# A minibinder at the tryptophan site of methyltransferase G

A tryptophan marks this site on Helicobacter ribosomal RNA small subunit methyltransferase G. Beside its helix lies another, bearing phenylalanines, alanines and lysines.

Target sequence: MNLSTLAPYIDKNLDLQTIKQNLNLYTTILLEWNQTHNLTGAQSAQDIQKNIIDSLYPLCFLRDFELCLDVGSGAGFPAIALAIAKPKQEFILSEPRAKRAAFLLFVKQKLKLHNIHIEKKSIQEIHTKADLITSRAVMPTSKLLHLCSKNLTHNGYYLLYKGELSATLPNNLKSQIFKRDERIYLYIKGEI

Starting minibinder: MTEAERLRAEILAIFERGAERNPNDAEMVRFFKRGFPLETLDEEALRELLRWMQEDEREDAAR

In silico complex, binder last:
């Protein structure tokens, strides 16, 4: 896994070799688990590694954050990858599906990711406020913003991972669009 | 029997009950018997997983 372009944006106090080892272990666990539960469409280590790089790319442009709330965490993209790279920041993973939440718990325990907190809940049941909200879920942007507005701190941001720009950006919020390969990133400042 | 062993047995029992109706649960039984996922979990994590699985089982029974 080549992280050279992302290395300046990963926590300088961490051994990059340790981060690579943890990302490789996550890949192994996901491959094993996916054989029985279809957690992700990715079929190979190479596909998973591509999803990891896609998950980490926003480290090139993200503002500082202390707490990330990830909505519909599924197989852990982007939150697990981000949490491995940013061990000093806290991550809450919202995943209402019990078997998917169980997978995330196994990853947390195996990798000893003390900065991850798994909630087997939908976003409607979570009341915590975070300064970064991430999602790769298949959901219209306007619906996600509506559901999550109560969960964003003052001056917080949404980071949405999209496969295609569906074009409906919020009229009343400042937003930026970033693109890498086939991935589109919507970076949206919350209401003041 | 240690508390961890008891919790792992209860979790496995939930999947064994489900395996009669769900091939995915049967595959989970085989996966857990290889020991990797449940032996990774400390006692607190086992309690949380058991709670989630019990909730899931009750919801399935209510359908």
């Amino acid at each position: 896994m080549n992280l050279s372009t992302l290395a300046p944006y990963i926590d300088k106090n961490l051994d990059l070799q340790t981060i690579k080892q943890n990302l490789n272990l996550y890949t192994t666990i996901l491959l094993e688990w996916n054989q029985t539960h279809n957690l992700t469409g990715a079929q190979s280590a190479q596909d998973i590694q591509k999803n990891i790089i896609d998950s980490l790319y926003p480290l090139c442009f993200l503002r500082d954050f202390e707490l990330c709330l990830d909505v519909g965490s599924g197989a852990g993209f982007p939150a697990i990858a981000l949490a491995i790279a940013k061990p000093k920041q806290e991550f809450i993973l919202s995943e209402p599906r019990a078997k998917r939440a169980a997978f995330l718990l196994f990853v947390k325990q195996k990798l000893k990711l003390h900065n991850i907190h798994i909630e087997k809940k939908s976003i409607q049941e979570i009341h915590t406020k975070a300064d970064l909200i991430t999602s790769r879920a298949v959901m219209p942007t306007s619906k996600l913003l509506h559901l999550c507005s109560k969960n964003l701190t003052h001056n917080g941001y949404y980071l949405l991972y999209k496969g295609e720009l569906s074009a409906t950006l919020p009229n009343n919020l400042k937003s930026q669009i970033f693109k890498r390969d086939e991935r589109i990133y919507l970076y949206i400042k919350g209401e003041i | 029997m240690t508390e961890a062993e008891r919790l792992r047995a209860e979790i496995l029992a939930i999947f064994e009950r489900g395996a009669e109706r769900n091939p995915n649960d049967a595959e989970m039984v085989r996966f857990f018997k290889r020991g990797f996922p449940l032996e990774t979990l400390d006692e607190e994590a086992l309690r949380e997983l058991l709670r989630w699985m019990q909730e899931d089982e009750r919801e399935d029974a209510a359908r």

The structures and effects described here are computational, and every verdict comes from a predicted interface rather than an experiment. Each candidate carries substitutions in the binder and is compared with the parent, the leading design at that point. The parent changes only where stated.

## Around the target's W33 and F106

F15E+F32L is predicted to be damaging. Binder E15 forms a salt bridge with target K99, which F15 only grazed, but L32 loses the phenylalanine's contact with target F106. The new charge pair may not repay the lost aromatic packing, although the two effects cannot be separated.

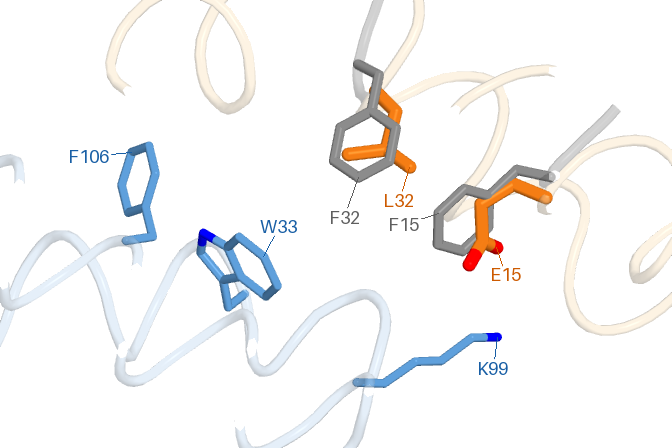
F15E+F32L near target W33, K99 and F106, with old side chains in gray, new ones in orange and target residues in blue. Only one of the repeated predictions is pictured each time, with dashes for its possible hydrogen bonds; some don't hold up in repeat predictions, and the text doesn't count them.

With M28I, the modelled interface improves. Methionine lay against target W33 and H37; isoleucine keeps W33 and exchanges H37 for K99. Binder F31 also gains target F103 and F106. The stiffer, branched side chain may seat the binder's second helix more snugly, and this candidate becomes the parent.

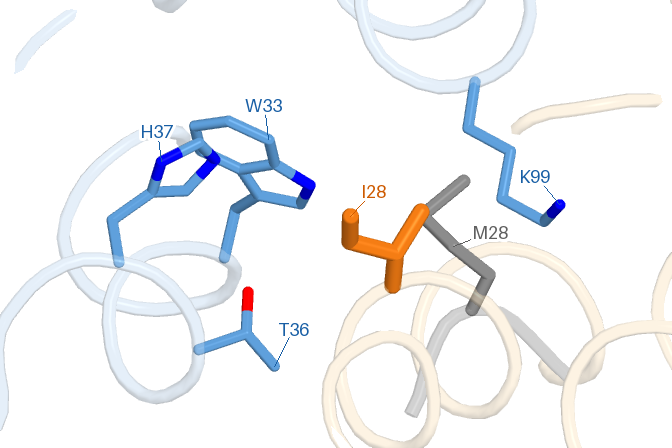
M28I with target W33, T36, H37 and K99, the old binder overlaid on the new pose.

Computed binding falls steeply with F15T+T40N. In the parent, F15 rests on target K99 and T40 on target F106, Q109 and K110. T15 has no lasting contact, N40 only brushes Q109, and binder D25 loses its salt bridge to K99. Both substitutions remove nonpolar surface that probably covered the lysines' hydrocarbon stems.

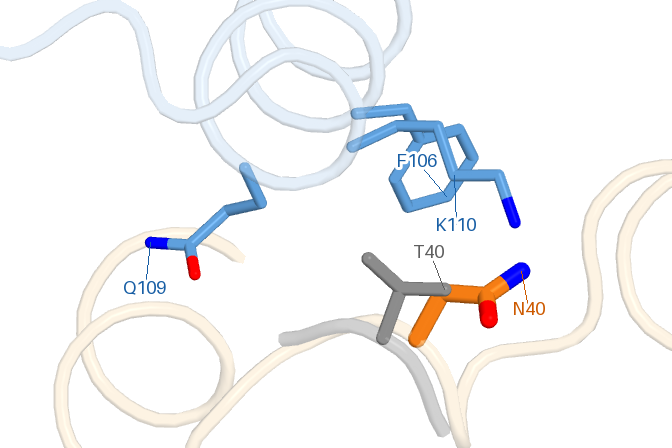
T40N beside target F106, Q109 and K110.

E27H+F32E is predicted to be severely damaging. Binder position 27 shifts from target Q35 to T36 and H37, while position 32 gives up target A102, F103 and F106 altogether. A carboxylate is costly to strip of water, so it is the likelier culprit against this hydrophobic patch.

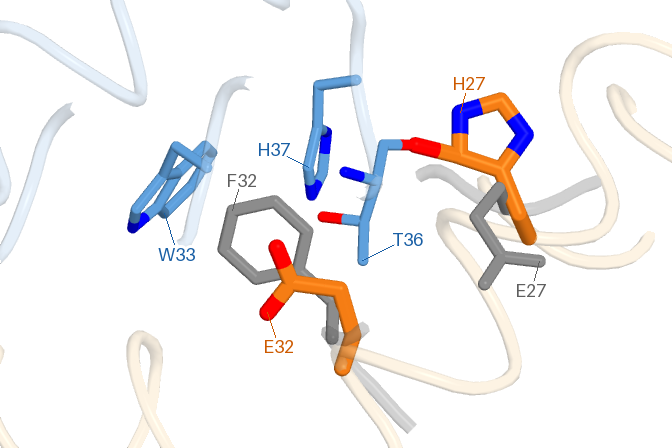
E27H+F32E with target W33, T36 and H37, the old binder overlaid on the new pose.

For F31M+D42L, the modelled interface deteriorates sharply. Binder F31 touched target E32, W33, F103 and F106; methionine keeps only W33 and turns toward T36 and H37. Binder position 42 retains its backbone hydrogen bond to target Q109, so suspicion falls mainly on the missing ring, which spanned both target helices.

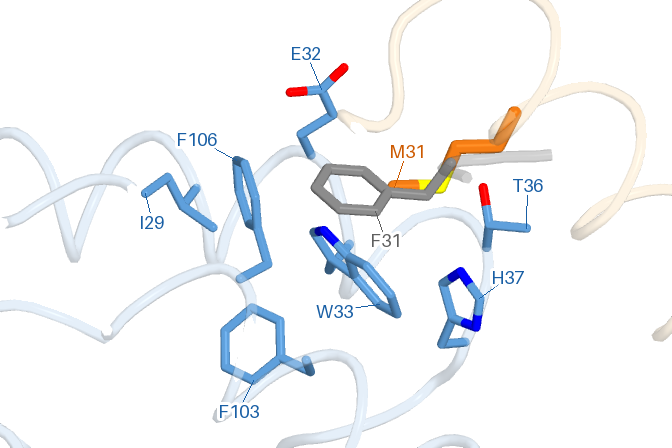
F31M among target I29, E32, W33, T36, H37, F103 and F106.

## The K120 edge and the aromatic patch

I14E+E55Q sends computed binding up, and the pair is carried forward. Binder position 14 has no persistent target contact before or after, and Q55 trades the glutamate's salt bridge with target K120 for a glancing touch. Elsewhere, binder E27, R30 and F31 gain contacts with target T36. The substituted residues' own contacts do not explain the gain.

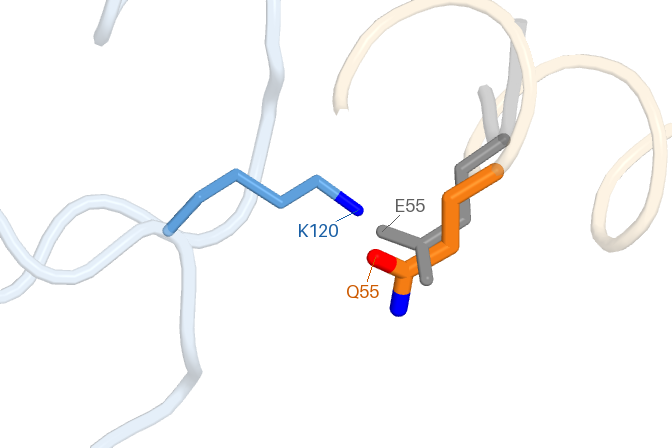
E55Q next to target K120.

F31R+F36L is predicted to be highly damaging. The parent's F31 lies among target E32, W33, T36, F103 and F106, and its F36 against F106. The candidate cannot be placed reliably on the target, so its contacts are unknown. A positive charge among aromatic rings is a plausible cause, though a second ring is also removed.

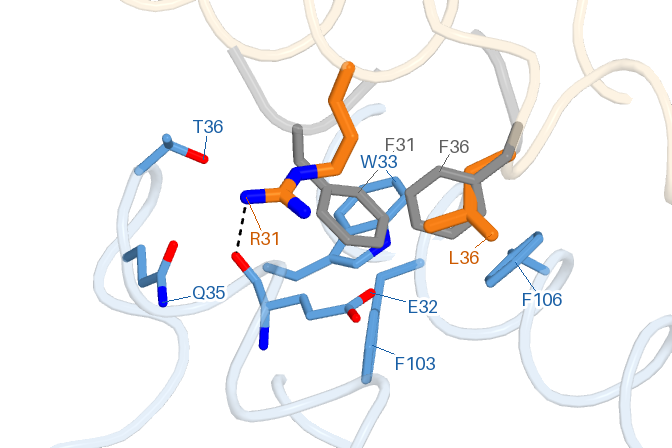
F31R+F36L with target E32, W33, Q35, T36, F103 and F106.

I28L+F31L brings a large drop in computed binding. Binder L28 keeps target W33 and K99 but exchanges R100 for H37. L31 retains target E32 and W33 while losing T36, F103 and F106. Both replacements are hydrophobic, which suggests that shape and reach matter here as well as greasiness.

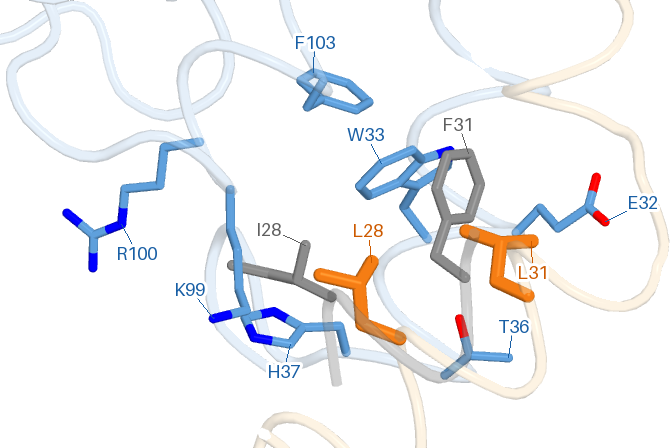
I28L+F31L amid target E32, W33, T36, H37, K99, R100 and F103.

The modelled interface deteriorates badly with P37W+E59Y. Binder W37 meets target F106 as proline did, and Y59 loses the glutamate's faint contact with target K120. Hydrogen bonds from binder E27 and R30 to target T36 disappear. The added bulk finds no new partner and may displace the binder, or its third helix may miss the proline's rigidity.

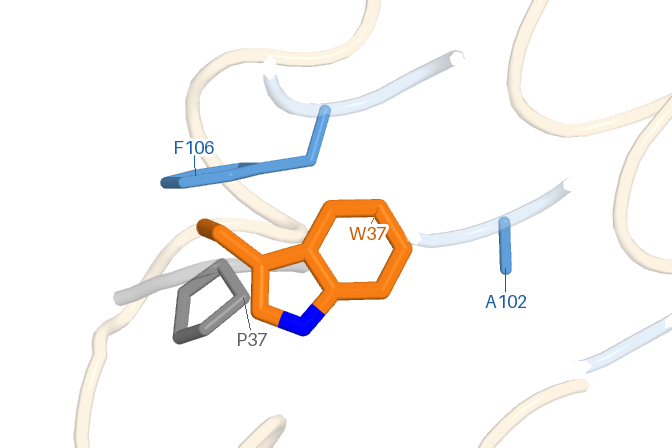
P37W beside target A102 and F106.

## The polar rim and the L105 surface

E27A+D42G is predicted to be tolerated, with little change either way, and the parent stays. Binder A27 preserves the backbone hydrogen bond to target T36 and the contacts with T36 and H37. G42 loses the backbone bond to target Q109 and only skims it. Neither acidic side chain appears essential.

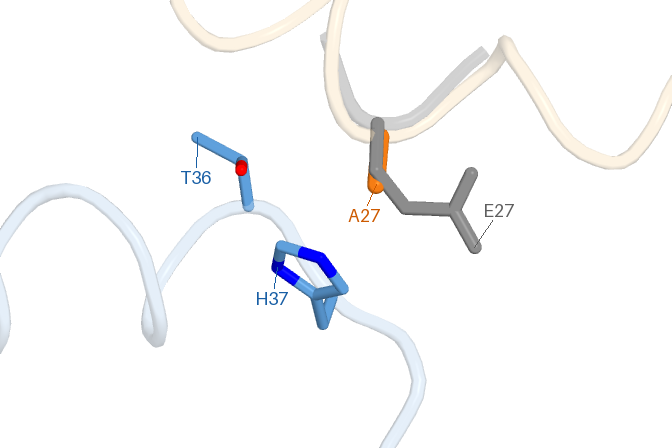
E27A beside target T36 and H37.

N24E+W52F is predicted to be advantageous and yields a new parent. Where binder N24 made no lasting contact, glutamate forms salt bridges with target R97 and R100. Binder F52 keeps the tryptophan's contacts with target A101, L105, I118 and K120, exchanges A98 for A102, and adds a backbone hydrogen bond to K120. Binder R17 and N22 gain hydrogen bonds to target K99 and R97, respectively. Charge complementarity, a better-fitting ring or both could be responsible.

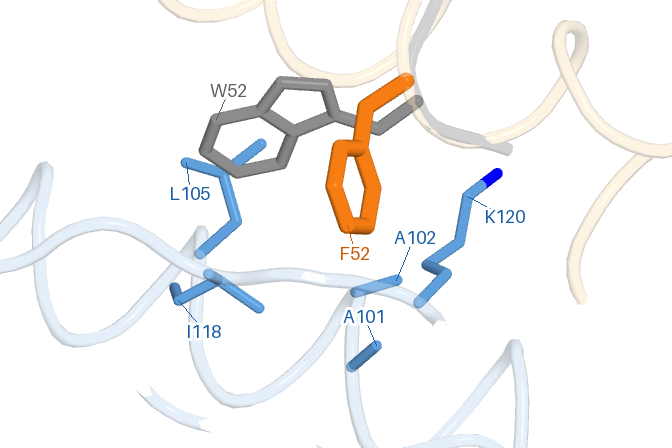
W52F with target A101, A102, L105, I118 and K120, the old binder overlaid on the new pose.

## Across the two target helices

On this parent, F31R+F36L again cuts computed binding drastically, and no dependable pose emerges. Here binder F31 contacts target E32, W33, F103 and F106, whereas F36 merely brushes target K110. The added rim contacts evidently cannot compensate.

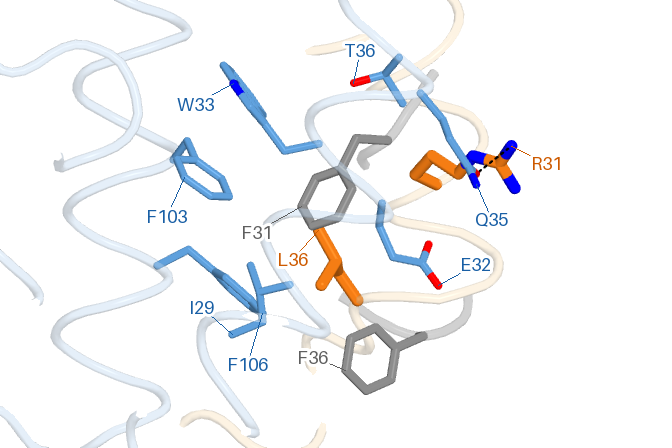
F31R+F36L with target I29, E32, W33, Q35, T36, F103 and F106.

With I28A+R34T, the modelled interface deteriorates greatly. Binder A28 still touches target W33 and K99 but no longer reaches R100. T34 loses the arginine's salt bridge with target E32 and its hydrogen bond to Q35. Either thinner packing or the loss of these polar links could account for the result.

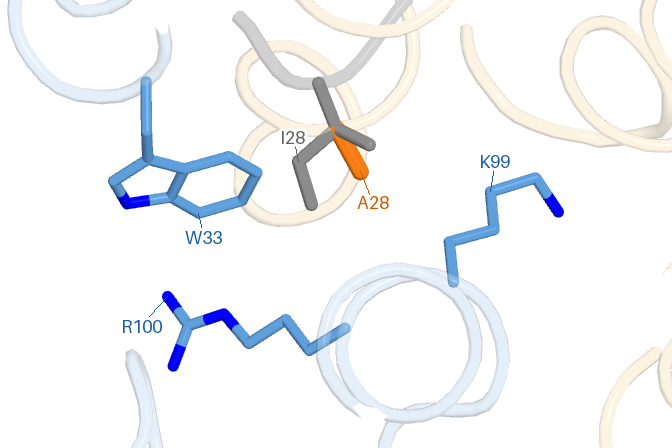
I28A near target W33, K99 and R100.

F31R alone is predicted to be severely damaging. The phenylalanine's contacts with target E32, W33, F103 and F106 give way to a complex too uncertain to interpret. This substitution therefore suffices without F36L. Arginine can stack on rings and pair with glutamate, but here it probably cannot repay the cost of burying its charge.

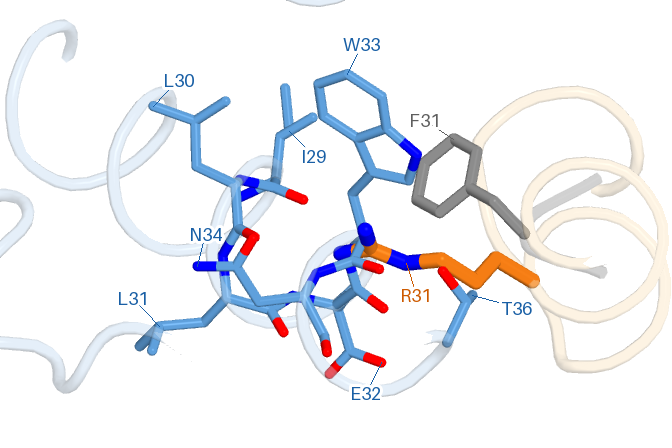
F31R with target I29, L30, L31, E32, W33, N34 and T36, the variant overlaid on the parent's pose.

Computed binding goes far down with F15Y+L49Q. Binder Y15 keeps target K99 but loses A102. L49 lay against target A102 and L105; glutamine keeps L105 and forms hydrogen bonds to the A102 backbone and to Q109. Meanwhile, the bonds from binder R17 and N22 vanish. Both substitutions add polar groups near a nonpolar surface, and the new bonds may not offset the water those groups must shed.

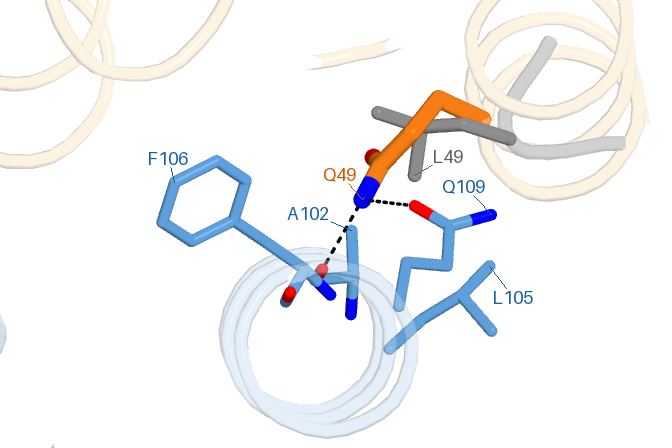
L49Q among target A102, L105, F106 and Q109.

## What the site asks of a binder

The best design overall carries I14E+N24E+M28I+W52F+E55Q. Its interface is predicted with confidence, and its computed binding far exceeds that of the starting design.

Best design: MTEAERLRAEILAEFERGAERNPEDAEIVRFFKRGFPLETLDEEALRELLRFMQQDEREDAAR

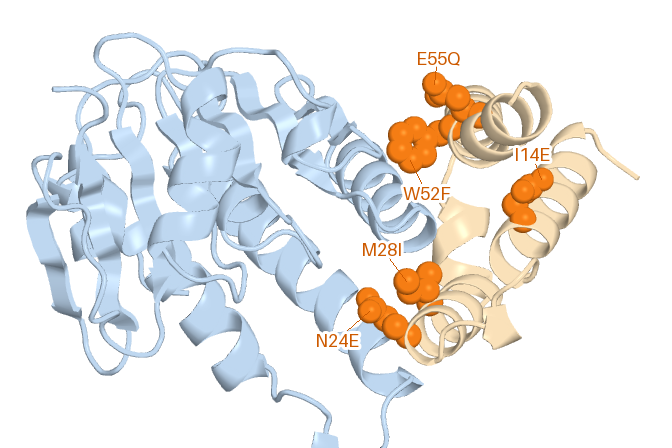
The whole final complex, with the target in pale blue, the binder in pale orange and side chains that differ from the start as orange spheres.

The predictions favor a hydrophobic centre that bridges both target helices. Binder position 31 wants phenylalanine against target W33, F103 and F106, and position 28 prefers isoleucine to methionine beside W33 and K99. These positions have the firmest evidence, since each was also changed alone.

Paired substitutions suggest keeping binder F32 against target F103 and F106, F15 and L49 over target A102, and the compact P37 and T40 near target F106 and K110. A phenylalanine at binder position 52 suits the surface formed by target A101, L105 and I118.

Charge is favored at the rim, where binder E24 and D25 meet target R97, R100 and K99, and binder R34 meets target E32. The acidic side chains at binder positions 27, 42 and 55 appear dispensable. The predictions argue against charged or polar groups in the centre, aliphatic replacements for its rings, and counting on an extra hydrogen bond or salt bridge to make up for lost packing.